The target is antibiotic biosynthesis monooxygenase from Pallidibacillus.

Target sequence: MTYAFITTGTKDFMLTLLKKFSTENLKFLRHRDHALLYHETTKKTIFQAPRRYEIIEKTGEFPDKGLAVLHYIPVVDEFRPVFEYRMKNRPKHLNTTPGFLTSRTLRPLQSNTYLIITCWENRLHYESSKITDKIMESLGEEKSIEINQVKMYAGPSYIREYTIGIKDDTEEA

Starting binder sequence: MKTIKKIKVKNKKGNKRELDIEYDENGNIVKLTVNAKLQDDDGESDPITYLLPGPKEVAEKYLKQIIEHVKSE

Computed backbone of the complex, before any changes:
Amino acid sequence: MTYAFITTGTKDFMLTLLKKFSTENLKFLRHRDHALLYHETTKKTIFQAPRRYEIIEKTGEFPDKGLAVLHYIPVVDEFRPVFEYRMKNRPKHLNTTPGFLTSRTLRPLQSNTYLIITCWENRLHYESSKITDKIMESLGEEKSIEINQVKMYAGPSYIREYTIGIKDDTEEA
Amino acid sequence: MKTIKKIKVKNKKGNKRELDIEYDENGNIVKLTVNAKLQDDDGESDPITYLLPGPKEVAEKYLKQIIEHVKSE
């Protein structure tokens, strides 16, 4: 069973943790002065107080550069099996999508919020893919009047976008 | 054709956030982006894009809730 652990903080503090645990396979996701460390492992977490997930679906290797799109979906606990069934059965054409690198579906172990991560070569490929719209369409049968009667979601889903890696492209030289 | 309305919301501390409300061609709210004014190392300046599909009444309820949350920060 493979877990994913996430911790967040200032870019400088997260760089300190990255260097301290340089033997671990940590992925550094950044936006401005904020950063996120992502750790896939079968072992115990190295983080003090991480967000904890189980990886229930994965495609591709998590890259060291590119764009990471984190799609958070709050699900009412009693409807988690229905949600997971729909996610398992959604159309999956990502392997043929230009610029697609990676997908992860993460089941929360502490909260009610699932996390879908997709990674892309660049923003243009991500935007052209329409992947967020496709995910919402797969879940969108809840948009009918019946959605209000069943109420599978604990709130609106939301997206955060990160650049993968510690360096800007100009620093690769 | 989609339409984006921009509004500013001030919290109790006087900090302003800019919100982008996206509408579809039928006038339904489909997305809300809470932009933050990055002022140094506050770290919570990252944009958050809420996806508000579904019945108009549900999307408007979420919009109001998110605006009230921003005001209460």
């Amino acid at each position: 069973m493979t877990y994913a652990f996430i911790t967040t903080g200032t870019k400088d503090f997260m760089l300190t943790l990255l260097k301290k645990f340089s033997t671990e396979n940590l992925k550094f996701l950044r936006h401005r002065d904020h950063a996120l460390l992502y750790h896939e492992t079968t072992k115990k977490t190295i983080f003090q107080a991480p967000r904890r997930y189980e990886i229930i679906e994965k495609t591709g290797e998590f890259p060291d550069k590119g764009l990471a799109v984190l799609h958070y979906i709050p699900v009412v606990d009693e409807f988690r099996p229905v949600f997971e069934y729909r996610m398992k059965n959604r159309p999956k054409h990502l392997n043929t999508t230009p610029g697609f690198l990676t997908s992860r579906t993460l089941r929360p172990l502490q909260s009610n919020t699932y996390l879908i991560i997709t990674c892309w070569e660049n923003r243009l490929h991500y935007e052209s893919s329409k992947i967020t719209d496709k995910i919402m369409e797969s879940l969108g049968e809840e948009k009918s009047i019946e959605i209000n009667q069943v109420k599978m979601y604990a709130g609106p889903s939301y997206i955060r976008e990160y650049t993968i890696g510690i360096k800007d492209d100009t620093e690769e030289a | 054709m989609k339409t984006i309305k921009k509004i500013k919301v001030k919290n109790k501390k006087g900090n302003k956030r800019e919100l982008d409300i996206e509408y579809d061609e039928n006038g339904n709210i489909v997305k809300l982006t809470v932009n933050a004014k990055l002022q140094d190392d506050d770290g919570e300046s990252d944009p958050i894009t809420y996806l508000l599909p579904g019945p108009k009444e549900v999307a408007e309820k979420y919009l109001k809730q998110i605006i009230e949350h921003v005001k209460s920060e």

All structures and binding effects described here are computed predictions, not measurements.

For L52V, predicted binding to the target is much lower than with the parent sequence, the best design so far. Binder loop residue L52 rests against target P156, and with valine the model finds no reliable bound arrangement. The shorter, β-branched side chain may be unable to reach the proline ring in the same way.

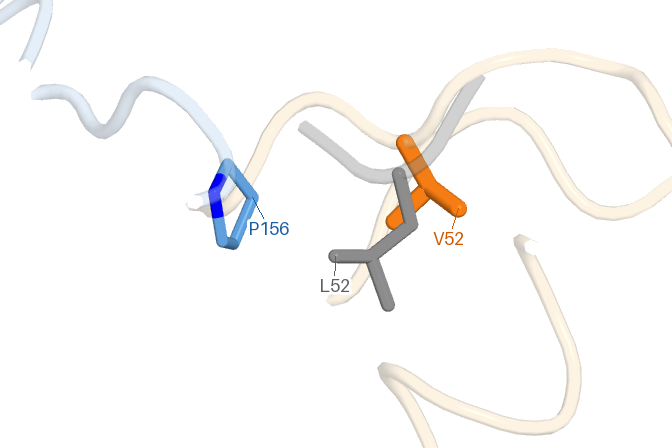
L52V beside target P156, with the old side chain in gray, the new one in orange and target residues in blue, as in all the close-ups. Here and below, any dashes link polar atoms that lie close in one sampled model; the text counts only contacts that most of the models share.

The P47I and L52S design is predicted to be a greatly impaired binder. In the parent sequence, loop residue P47 lies against target H31 and L52 covers target P156; the variant has no dependable placement. Losing the leucine again is a plausible cause, since serine is small and polar, but the two mutations cannot be separated.

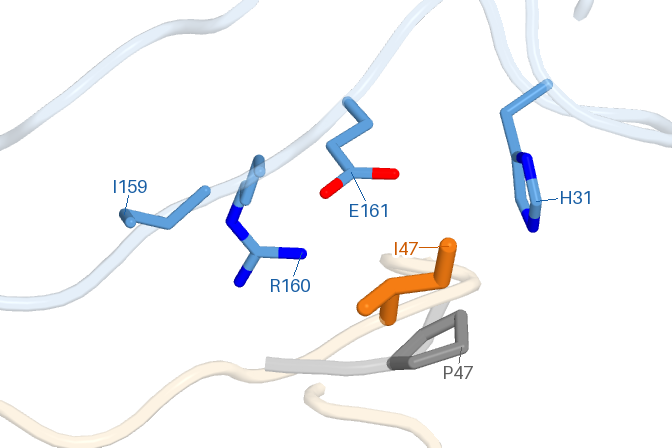
P47I near target H31, I159, R160 and E161, with the variant laid onto the parent's pose.

Together, D41K and G43D are about neutral for predicted binding. Binder D41 only grazes target D33, while the G43 backbone hydrogen-bonds to target H34. Neither new loop residue keeps a steady contact. Elsewhere, binder D46 gains hydrogen bonds to target H34 and Y162, and binder K61 comes near the like-charged target K151. These gains and losses may roughly cancel.

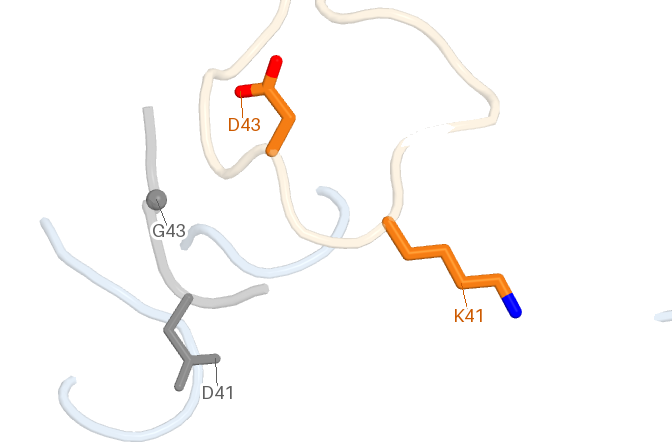
D41K and G43D, with the old binder laid onto the new pose and no target residue close enough to draw.

With L51Q, the binder's modelled hold on the target is far looser. L51, on the binder's fourth strand, nestles among target H71, T132, M136 and I159, and its backbone hydrogen-bonds to that of target S157. The glutamine variant does not dock convincingly. A polar amide is probably a poor match for this largely nonpolar pocket.

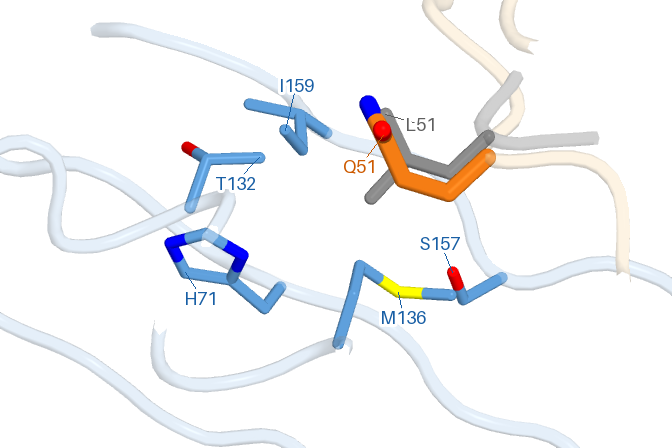
L51Q among target H71, T132, M136, S157 and I159.

Provided P55N is present, the binder's grip is expected to stay about the same. Loop residue P55 just brushes target K143, whereas asparagine settles against target I145. The backbone hydrogen bond from binder G43 to target H34 is lost. Position 55 seems to tolerate a small polar residue, though without a net benefit.

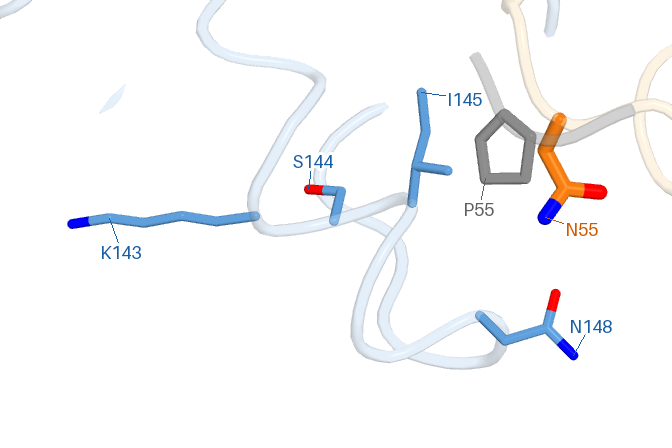
P55N near target K143, S144, I145 and N148.

The predicted outcome of P53M with P55G is a destabilized complex. In the parent sequence, P53 leans on target M136 and P55 sits at the edge of the interface by target K143. The variant's binding mode is uncertain. Replacing two prolines in one loop, one of them with glycine, may leave it too flexible, although neither mutation is tested alone.

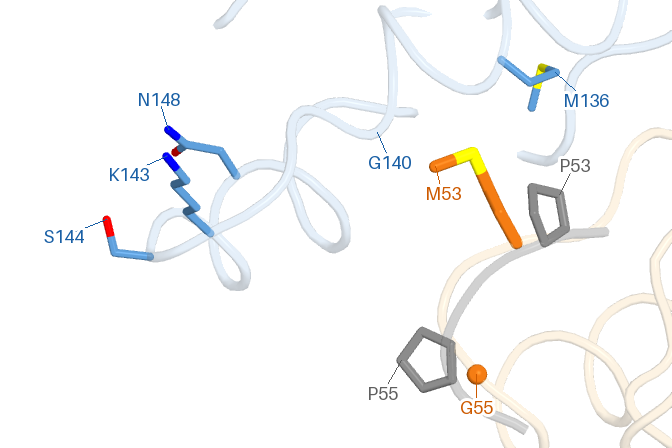
P53M and P55G near target M136, G140, K143, S144 and N148.

For T49V, computed binding is lower. T49, on the fourth strand, pairs with target I159 through a backbone hydrogen bond, and the valine design has no trustworthy pose. Valine has nearly the same shape and could make the same backbone bond, so the contacts do not explain the drop.

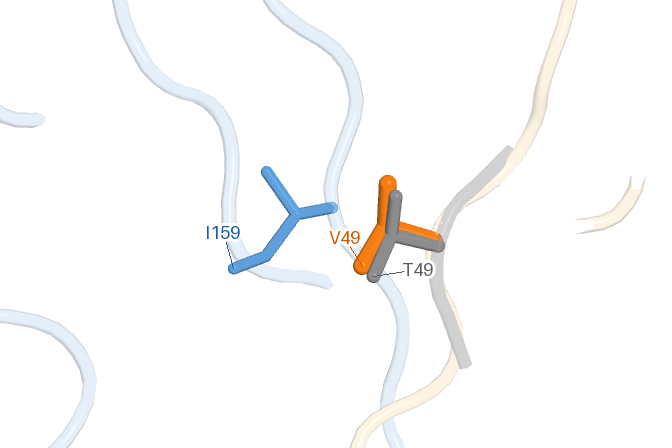
T49V opposite target I159.

The design carrying L52Y and Y62P is predicted to be a much poorer binder. L52 touches target P156, and Y62, in the binder's first helix, lies over target G155 and P156. The variant cannot be placed with confidence. Tyrosine may be too bulky at 52, while proline at 62 removes an aromatic surface and probably disrupts the helix. Either could account for the loss.

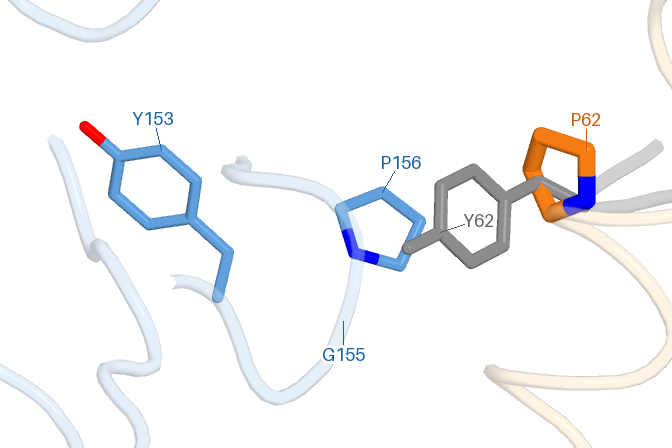
Y62P near target Y153, G155 and P156.

The Y50L mutation severely hurts predicted binding. Y50 extends from the fourth strand onto target P156 and Y158, and with leucine no well-defined complex emerges. Aromatic rings fit well against both proline and other aromatic rings, so this site probably needs a broad, flat face as well as hydrophobicity.

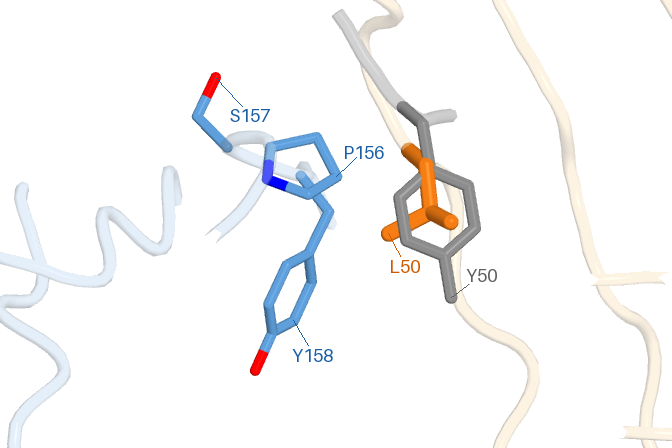
Y50L beside target P156, S157 and Y158.

When L51I and Y62R are combined, the modelled hold is far looser. The parent's L51 fills the pocket at target H71, T132, M136 and I159, and its Y62 covers target G155 and P156. No reliable pose is found for the variant. Isoleucine keeps the nonpolar character of 51, whereas arginine puts a flexible, charged chain over an uncharged patch. That makes Y62R the likelier cause, though the pair does not isolate it.

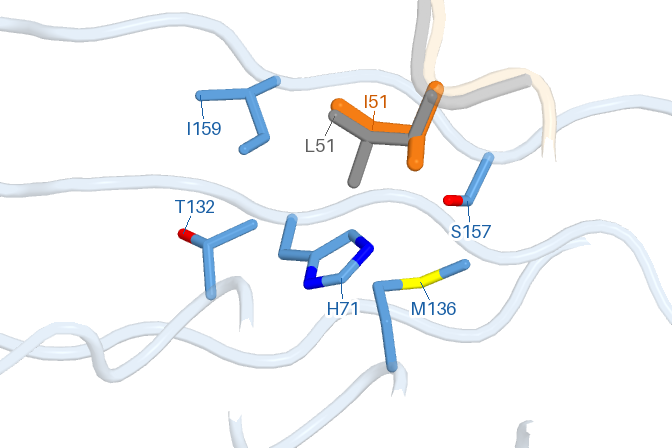
L51I among target H71, T132, M136, S157 and I159, with the variant laid onto the parent's pose.

With Y62L alone, the binder's grip is expected to loosen sharply. The tyrosine ring no longer covers target G155 and P156, and the model cannot settle on a bound arrangement. Leucine is hydrophobic and suits a helix, so the missing feature is probably the ring, which can lie flat on a glycine and proline turn.

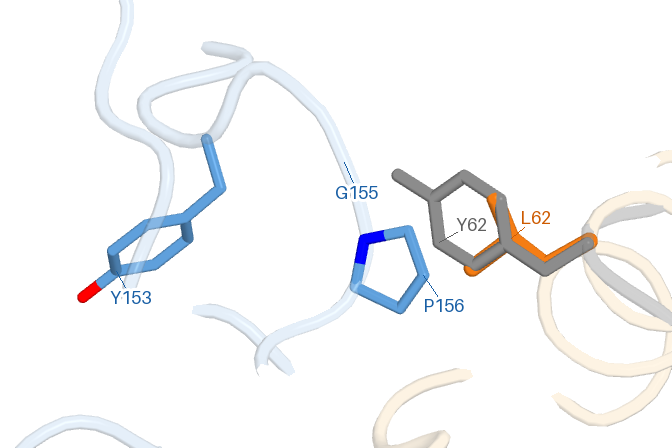
Y62L near target Y153, G155 and P156, with the variant laid onto the parent's pose.

K31Q together with D46E destabilizes the predicted complex. Binder K31, on the third strand, makes only glancing contact with target D133, and loop residue D46 sits against target H31 and H34. The variant's placement is unreliable. Glutamine may give up a weak charge attraction, or the longer glutamate may fit the histidines less well; their shares are unknown.

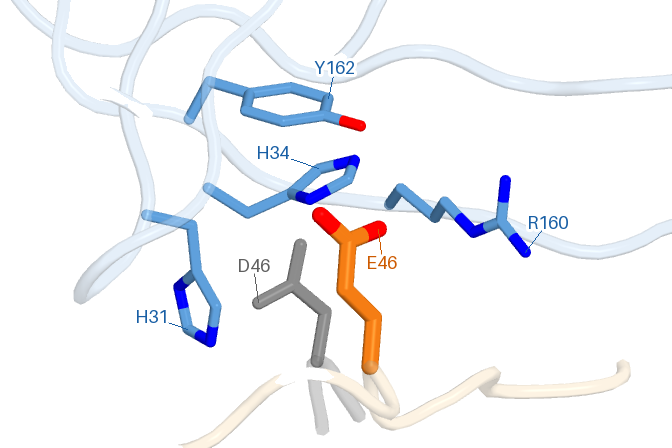
D46E near target H31, H34, R160 and Y162.

For L51I with P53K, predicted binding is higher, and this design becomes the parent sequence. The binder shifts on the target. I51 retains the contacts with target T132, M136 and I159 and the backbone bond to S157, but no longer meets H71. K53 gives up the proline's contact with M136 and finds no steady partner. Isoleucine favors strand conformations and may suit the shifted fit, but the gain belongs to the pair. It also supports the suspicion that Y62R caused the earlier loss with L51I.

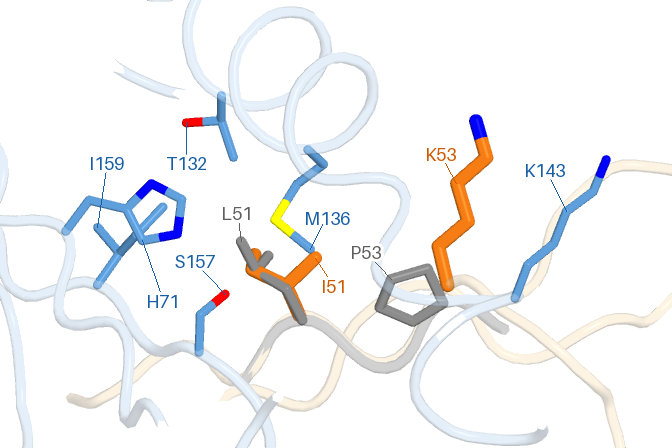
L51I and P53K near target H71, T132, M136, K143, S157 and I159.

Adding T49S and V58D to this parent gives what is predicted to be a heavily impaired binder. S49 keeps the backbone bond to target I159. In the first helix, V58 rests on target I145, a contact that aspartate does not maintain, and binder Y50 also comes away from target P156. A charge in place of a nonpolar contact is a plausible cause, though serine's weaker preference for strands may contribute.

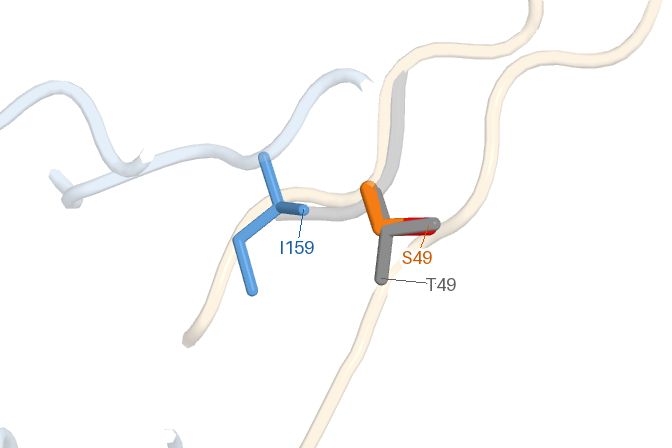
T49S opposite target I159.

The combination of P47R and E57D helps predicted binding, and both mutations join the parent sequence. R47 trades the proline's contact with target H31 for a salt bridge to target E161, while also approaching the like-charged target R123. In the first helix, E57 has no steady target contact, and D57 lightly touches S144 and I145. The salt bridge is the most obvious explanation, but neither mutation is isolated.

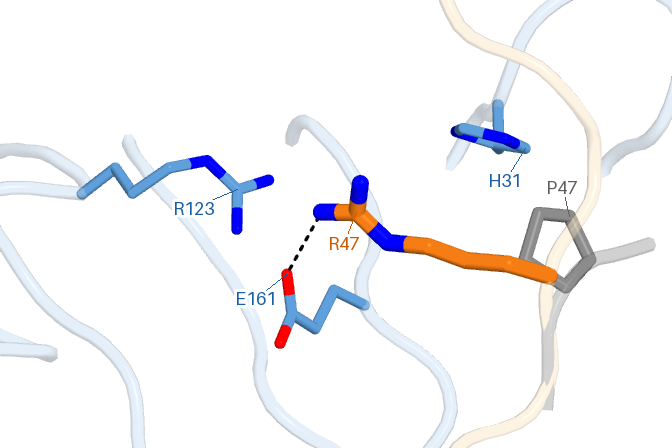
P47R near target H31, R123 and E161.

With Y62W, the modelled hold on the target is tighter, and the mutation is kept. Tryptophan lies on target G155 and P156 just as tyrosine does, and binder D41 gains a contact with target R32. The larger ring system probably covers the turn more fully. A preference for a flat aromatic face also fits the losses seen with leucine and in the designs carrying proline or arginine here.

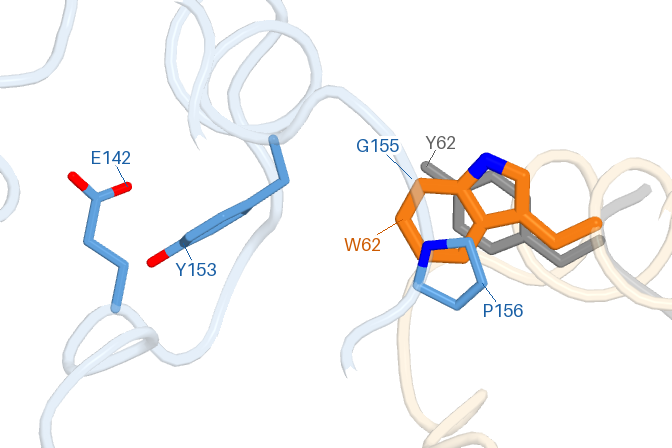
Y62W near target E142, Y153, G155 and P156.

This design is the best overall. It carries P47R, L51I, P53K, E57D and Y62W, and is predicted to bind far better than the starting binder, with a confidently modelled interface.

Final binder sequence: MKTIKKIKVKNKKGNKRELDIEYDENGNIVKLTVNAKLQDDDGESDRITYILKGPKDVAEKWLKQIIEHVKSE

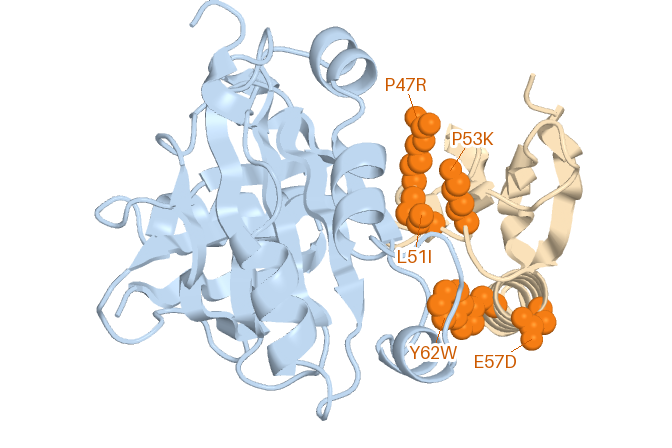
The whole final complex, with the target in pale blue, the binder in pale orange and side chains that differ from the start as orange spheres.

Against this target, the predictions favor a binder strand that pairs with the target's S157 to I159 stretch, through the backbones of binder residues 49 and 51. Threonine is the best-supported choice at 49. Binder I48 rests on target Y158 and R160, while position 51 needs a nonpolar side chain, isoleucine or leucine, against target T132 and M136. Target P156 is the focus of the side-chain packing, with an aromatic at binder 50, leucine at 52 and a large aromatic at 62, where tryptophan does best.

The edges appear more flexible. Binder A36, L38 and D41 gather around target R32, and position 55 accepts asparagine. Arginine at 47 is part of a favored pair, but its salt bridge to target E161 does not persist in the final model while its proximity to R123 does, so its value is less certain.

The predictions argue against a polar residue at 51, valine at 49 or 52, and losing the aromatic ring at 50 or 62. On weaker evidence from paired mutations, they also discourage serine or tyrosine at 52, aspartate at 58, glutamate at 46, and removing the prolines at 53 and 55 together.